# Single-residue changes in a minibinder against a HypC/HybG/HupF family chaperone

The target was a HypC/HybG/HupF family hydrogenase formation chaperone from Pseudonocardiaceae.

Target sequence: MCVTCSDEAVPVTVLALGDDGLARVDNGRGVEEVSVALVDAAVGDVVLVHAKEAIARLGPAGAPAPSPVDR

Starting binder sequence: SPPRRLSRKELIEAEIIIQFLKIFRSELSPREKRREVERLVRDIKRQVPREELRELAQFFRERLHRMSRRMREFMRMVIRLLMAN

Modelled complex:
């Protein structure tokens, strides 16, 4: 299923980087291949994807806010 | 926690990139795609300062080597039109 083929940009998480600017991403419903040629993405990053092309890097997924450990 | 939010500048750049990608992926002929890119570039030049246009063109230029051949050819045209006076 091509979740990132819609006319809206969709955030996805990078699972693996491949060759030629391609990456496998988690689109929330499964794994999809998208181009990351325009962004400096790493495994674990969330990227914003439109029409199978990443257009922005949103940073690591699930990075916690600093947590007061003494709480 | 959620990923960071895009800045205003990043949102504008993302919107511009989306518009170019819509033309690139369209079923238009190469000649029609060129006309649509020319129209879009004229609109961008009216709205975006020249220095930011140069930054955008340089951003694309630095990434050409990561693009497929077809995307690279299209983006070279975009860069040339962004930089033209």
């Amino acid at each position: 299923m091509c979740v990132t083929c819609s006319d809206e940009a969709v955030p996805v998480t990078v699972l693996a980087l491949g060759d030629d600017g391609l990456a496998r991403v988690d689109n929330g419903r499964g794994v999809e291949e998208v181009s990351v040629a325009l962004v400096d993405a790493a495994v674990g990053d969330v990227v914003l994807v439109h029409a199978k092309e990443a257009i922005a890097r949103l940073g690591p997924a699930g990075a916690p806010a600093p947590s007061p450990v003494d709480r | 926690s959620p990923p960071r939010r895009l800045s205003r500048k990043e949102l504008i750049e993302a919107e511009i990139i989306i518009q170019f990608l819509k033309i690139f992926r369209s079923e238009l002929s190469p000649r029609e795609k060129r006309r649509e890119v020319e129209r879009l570039v004229r609109d961008i030049k009216r709205q975006v300062p020249r220095e930011e246009l140069r930054e955008l063109a340089q951003f694309f230029r630095e990434r050409l080597h990561r693009m497929s051949r077809r995307m690279r050819e299209f983006m070279r045209m975009v860069i040339r039109l962004l930089m033209a006076n």

All structures and binding effects described here were computed, and none should be taken as an experimental result.

## L6I

L6I weakened predicted binding relative to the starting design. Leu6, in the binder's N-terminal loop, had packed against target Ala56 and Leu58, and the variant could not be placed reliably. Isoleucine is similarly hydrophobic but branches nearer the backbone, which may fit this strand surface less well.

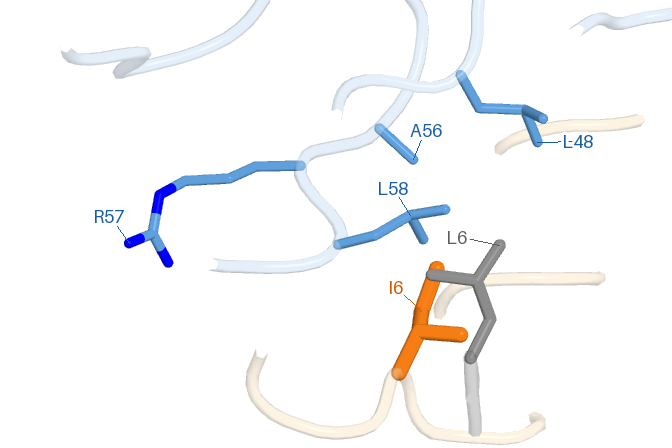
L6I overlaid on the earlier pose, with the old side chain gray, the new one orange and target Leu48, Ala56, Arg57 and Leu58 blue. Each close-up shows one of several predicted models, with close polar atoms joined by dashes; the discussion ignores those that don't recur across predictions.

## R66K

R66K, in helix 3, left predicted binding about the same and was not kept. Like arginine, lysine packed on target Ala37, hydrogen-bonded to the Val39 backbone and formed a salt bridge with Asp40. The hydrogen bond to Ala37 disappeared, while a backbone hydrogen bond to target Gly21 appeared.

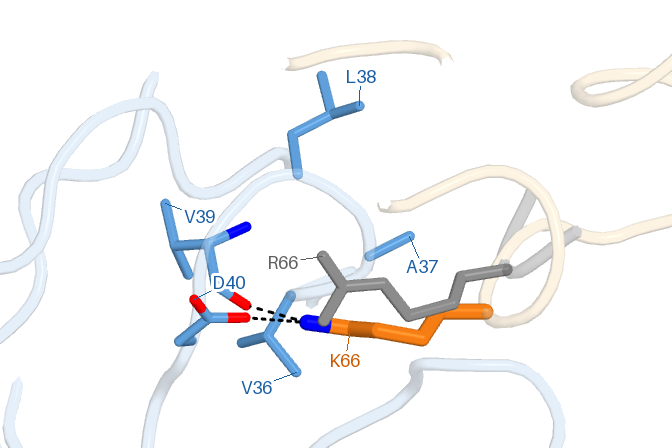
R66K beside target Ala37, Val39 and Asp40.

## I17M

I17M produced a large predicted loss. Ile17, in helix 1, had rested against target Ile55, and no dependable complex emerged with methionine. A longer, more flexible side chain may be a poor substitute in this compact hydrophobic contact.

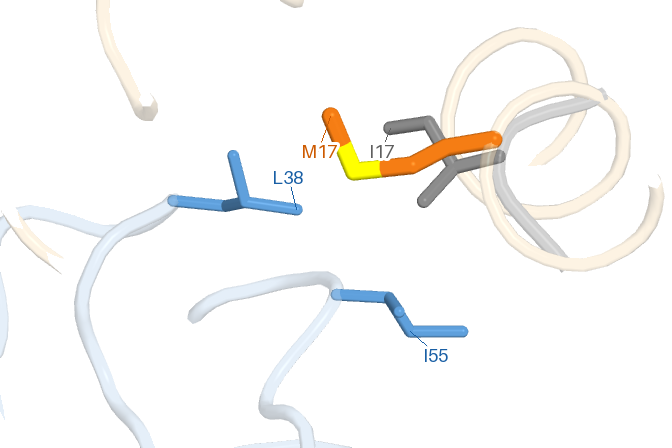
I17M overlaid on the earlier pose, near target Leu38 and Ile55.

## R25L

R25L was expected to reduce affinity. Arg25, in helix 1, had packed on target Ala51, hydrogen-bonded to its backbone and paired with Glu53. The variant's placement was uncertain, but a leucine side chain can supply neither polar interaction.

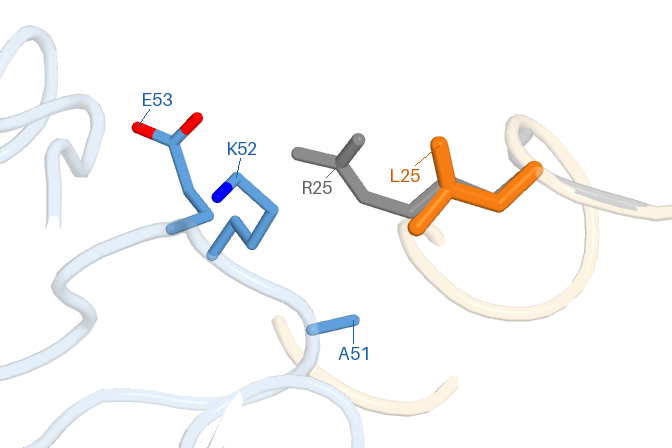
R25L overlaid on the earlier pose, near target Ala51, Lys52 and Glu53.

## R66N

R66N made little predicted difference, and the starting design remained the running best. Asparagine still touched target Ala37 but lost the backbone hydrogen bonds and the Asp40 salt bridge. Binder Ala14 and Leu21 gained packing on target Ile55 and Leu38, respectively, while binder Lys22 and Met71 lost theirs on His50 and Leu38. Arginine's polar contacts thus seemed dispensable in this background.

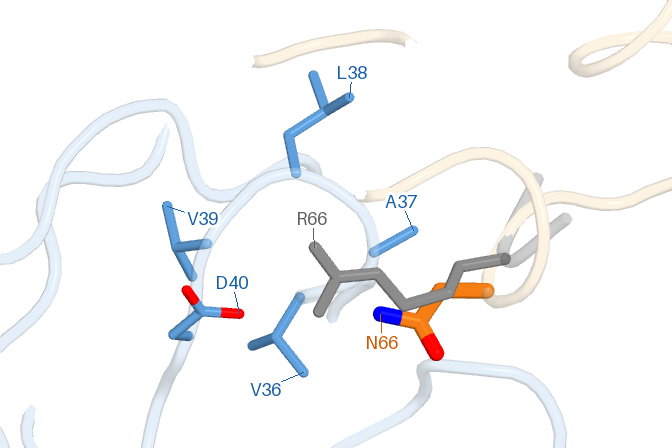
R66N beside target Ala37, Val39 and Asp40.

## R25K

R25K gave a large predicted gain and became the running best. Lysine retained the packing and backbone hydrogen bond at target Ala51, without the Glu53 salt bridge. Binder Ser1 gained a backbone hydrogen bond to target Gly62, and binder Ile18 and Leu21 gained packing on target Val3 and His50, respectively. Binder Lys22 lost its salt bridge to target Asp7.

Taken with R25L, this suggested that position 25 benefits from a hydrogen-bond donor, and that the slimmer lysine may let neighboring residues settle better.

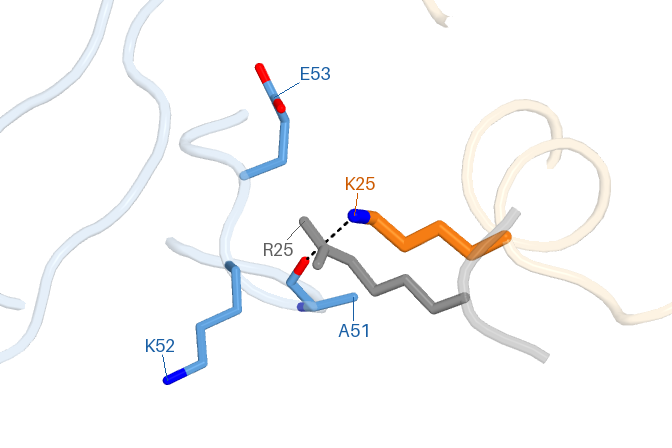
R25K beside target Ala51, Lys52 and Glu53.

## I18G

With I18G, predicted binding was much weaker than for the running best, which now carried Lys25. Binder Ile18 had packed against target Val3, His50 and Ile55, and the variant lacked a well-defined binding mode. Glycine removes that hydrophobic bulk and may also destabilize helix 1.

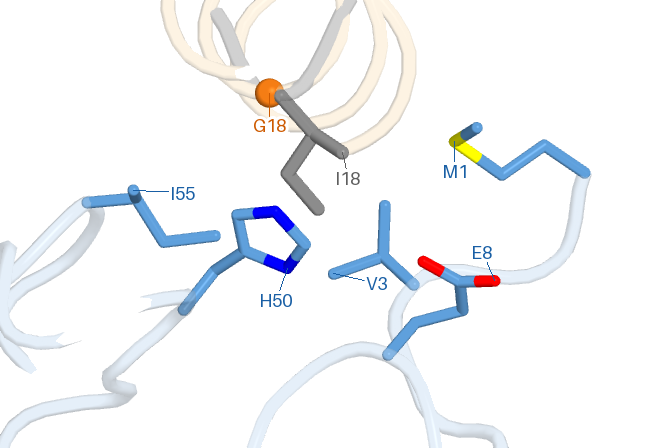
I18G overlaid on the earlier pose, near target Val3, His50 and Ile55.

## E15M

E15M was expected to hurt considerably. Glu15, in helix 1, had packed on target Val3, and the methionine variant could not be positioned with confidence. That contact alone did not explain why a more hydrophobic residue fared so poorly.

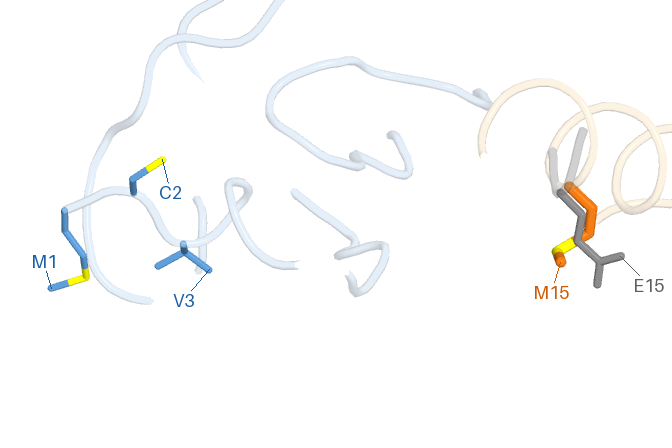
E15M beside target Met1, Cys2 and Val3.

## P3W

P3W caused a large predicted loss. Pro3, in the binder's N-terminal loop, had packed on target Val46 and Leu58, whereas tryptophan lay against Pro11, Leu48 and Leu58. The binder also lost Ser1's hydrogen bond to target Gly62, Arg4's packing on Leu58 and Ile18's packing on Val3. Exchanging the small, rigid proline for a bulky ring probably shifted the loop.

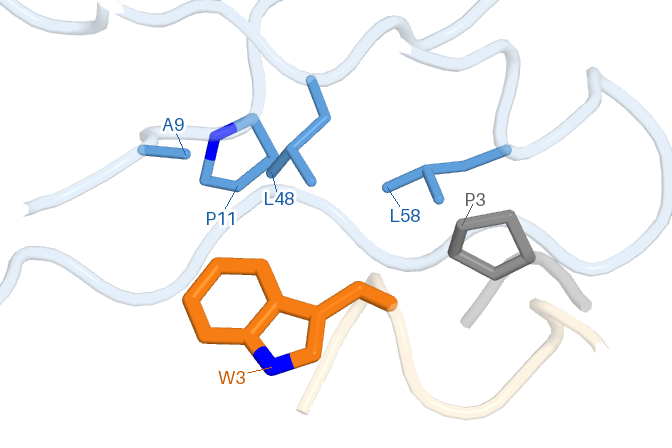
P3W with the old binder overlaid on the new pose, near target Pro11, Leu48 and Leu58.

## R63Q

R63Q sharply weakened predicted binding and yielded no reliable complex. Arg63, in helix 3, had packed on target Leu38, hydrogen-bonded to its backbone and formed a salt bridge with Asp40. Glutamine, shorter and neutral, probably could not serve all these roles.

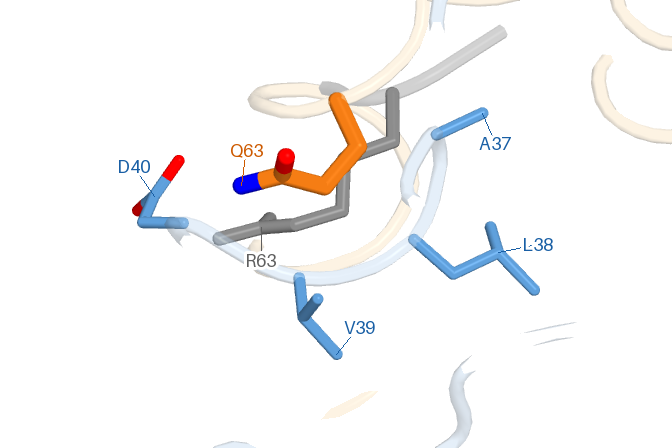
R63Q beside target Leu38, Val39 and Asp40.

## R4L

R4L was expected to reduce affinity greatly. Arg4, in the binder's N-terminal loop, had hydrogen-bonded to the backbone of target Arg57, and had both paired backbones with and packed on Leu58. The variant's orientation was unresolved. Leucine could in principle keep the backbone pairing, so arginine's long, polar side chain probably mattered.

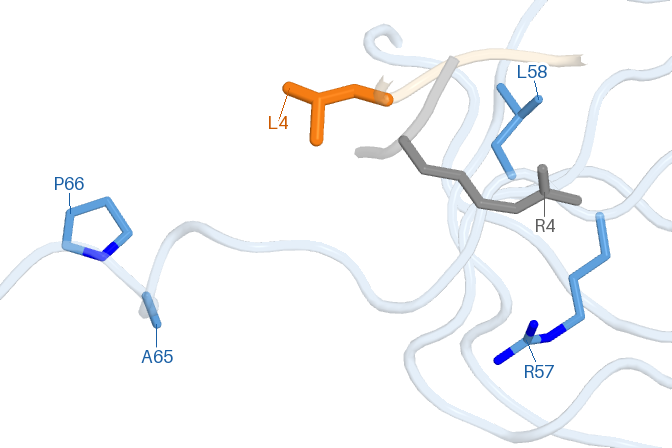
R4L beside target Arg57, Leu58, Ala65 and Pro66.

## E15L

E15L led to a large predicted loss, again without a trustworthy placement. Leucine favors helices and might have preserved the packing on target Val3. Its resemblance in outcome to E15M suggested that glutamate's charge or polarity matters here, although the contacts did not show how.

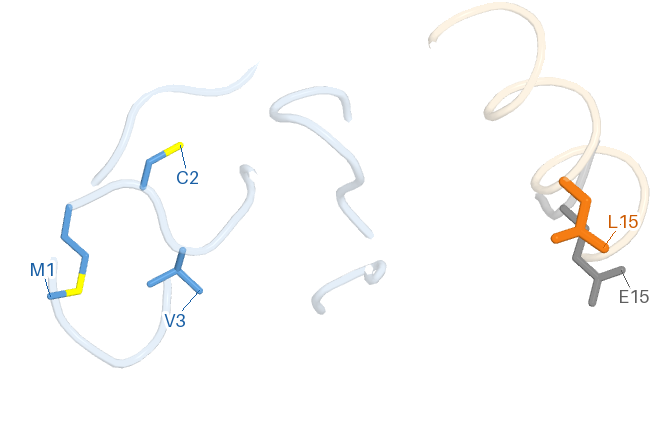
E15L beside target Met1, Cys2 and Val3.

## Q19L

Q19L left predicted affinity essentially unchanged and was not carried forward. Neither residue at this helix 1 position contacted the target consistently, which probably explains the tolerance. Binder Glu15 gained packing on target Met1, while binder Ser1 lost its hydrogen bond to target Gly62.

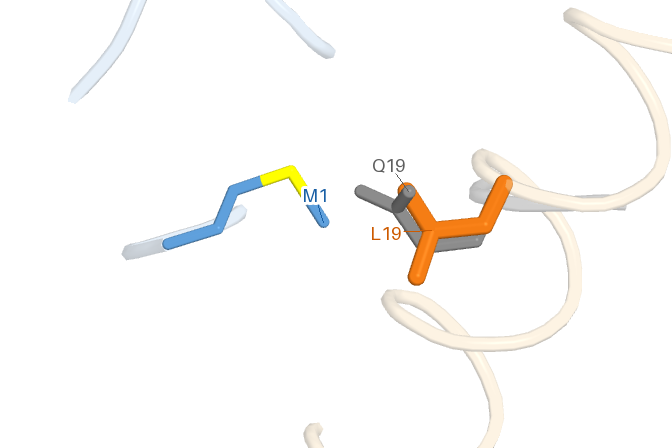
Q19L near target Met1.

## R66K with Lys25

R66K, now applied to the design carrying Lys25, gave much weaker predicted binding. Lysine kept the interactions with target Ala37, Val39 and Asp40, apart from the hydrogen bond to Ala37. Farther away, binder Ser1 and Arg4 lost their backbone pairing with target Gly62 and Leu58, and binder Ile18 no longer packed on target Val3. Because the same change had earlier been neutral, its cost seemed to depend on how the whole binder sat.

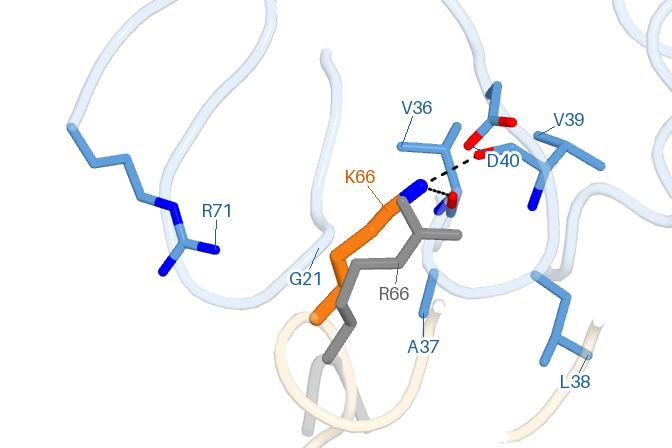
R66K near target Gly21, Ala37, Val39 and Asp40.

## R8Y

R8Y was expected to hurt markedly. Neither arginine nor tyrosine at this helix 1 position made a persistent target contact, although binder Ile18 lost its packing on target Val3. The contacts did not account for so large an effect.

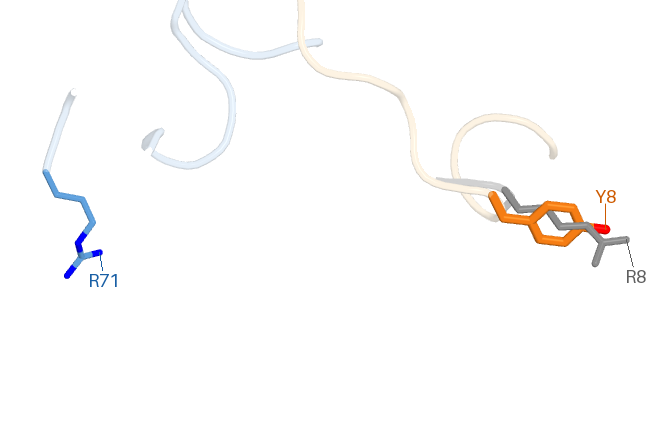
R8Y near target Arg71.

## M67R

M67R brought a large predicted loss, with no clearly defined complex. Met67, in the binder loop after helix 3, had only grazed target Ala37 and Leu38. A charge may be unfavorable beside these nonpolar side chains and so near binder Arg63 and Arg66.

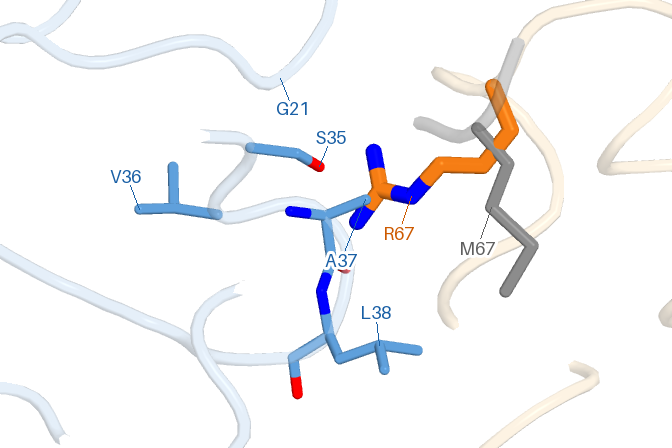
M67R overlaid on the earlier pose, near target Ala37 and Leu38.

## P3K

P3K greatly weakened predicted binding. Lysine made no lasting contact in place of proline's packing on target Val46 and Leu58, and binder Ser1 and Arg4 lost their backbone pairing with target Gly62 and Leu58. As with P3W, the result suggested that proline both fits this surface and holds the loop in shape.

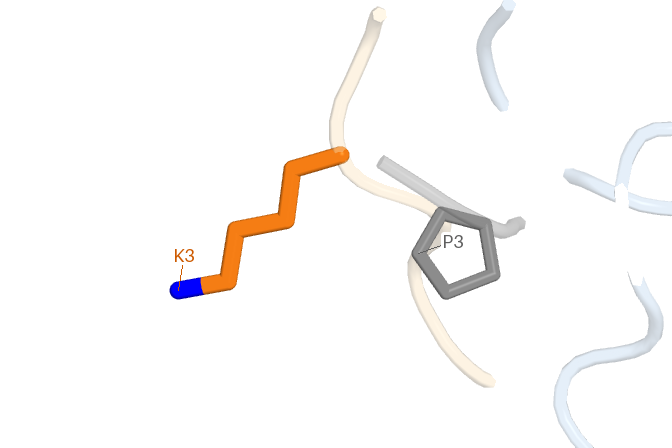
P3K with the old binder overlaid on the new pose.

## K22D

K22D was expected to enhance affinity and became the running best. Lys22, in helix 1, had packed on target His50 and, in the Lys25 design, formed a salt bridge with target Glu8. Aspartate replaced these contacts with a hydrogen bond to His50. A short acceptor directed at the histidine may be worth more than a flexible, probably exposed ion pair.

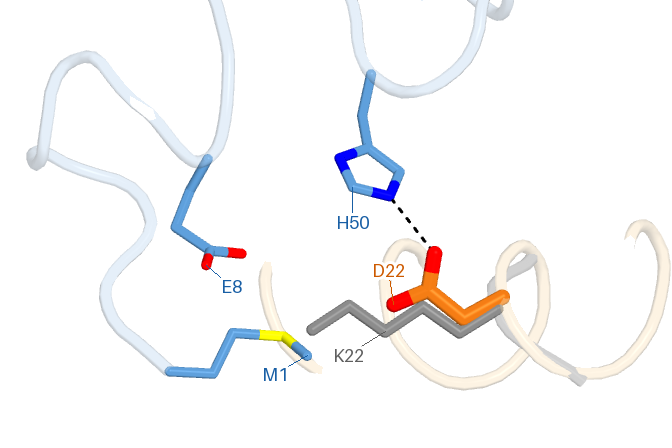
K22D beside target Met1, Glu8 and His50.

## The final design and what the target favors

The best design overall carried K22D/R25K. Its interface was modelled with confidence, and its predicted binding was much stronger than that of the starting design.

Final binder sequence: SPPRRLSRKELIEAEIIIQFLDIFKSELSPREKRREVERLVRDIKRQVPREELRELAQFFRERLHRMSRRMREFMRMVIRLLMAN

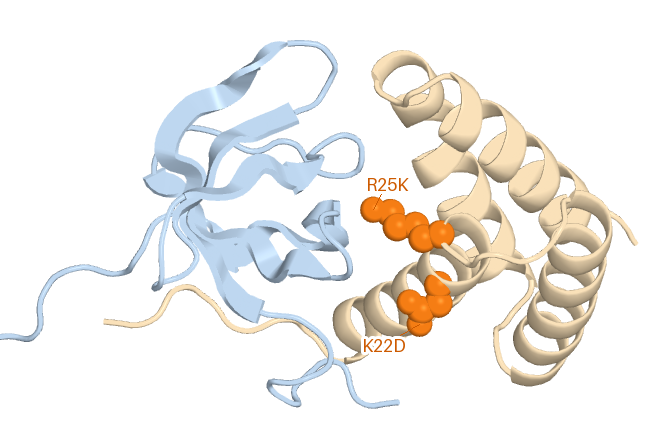
The final complex, with the target pale blue, the binder pale orange and the side chains that differ from the start as orange spheres.

In the binder's N-terminal loop, the predictions favored rigid Pro3 against target Val46 and Leu58, long, polar Arg4 along Arg57 and Leu58, and Leu6 against Ala56 and Leu58. Binder Ser1 extended this contact to target Gly62 and Ala63.

In helix 1, they favored branched hydrophobic residues at positions 17 and 18 against target Ile55, and glutamate at 15 beside target Met1 and Val3. The preferred polar groups were a short acceptor at 22 for target His50 and a lysine donor at 25 for the target Ala51 backbone.

In helix 3, the predictions favored arginine at 63 for target Leu38 and Asp40, and also at 66 once Lys25 was present. Binder Phe60 and Met71 added hydrophobic packing on target Leu38.

The predictions argued against bulk or charge at binder position 3, isoleucine at 6, methionine at 17, glycine at 18, glutamine at 63, arginine at 67 and hydrophobic replacements at 4, 15 and 25. Even Arg8, which had no consistent target contact, was better left in place. Salt bridges were not a dependable guide, since both retained changes gave one up and still improved predicted binding.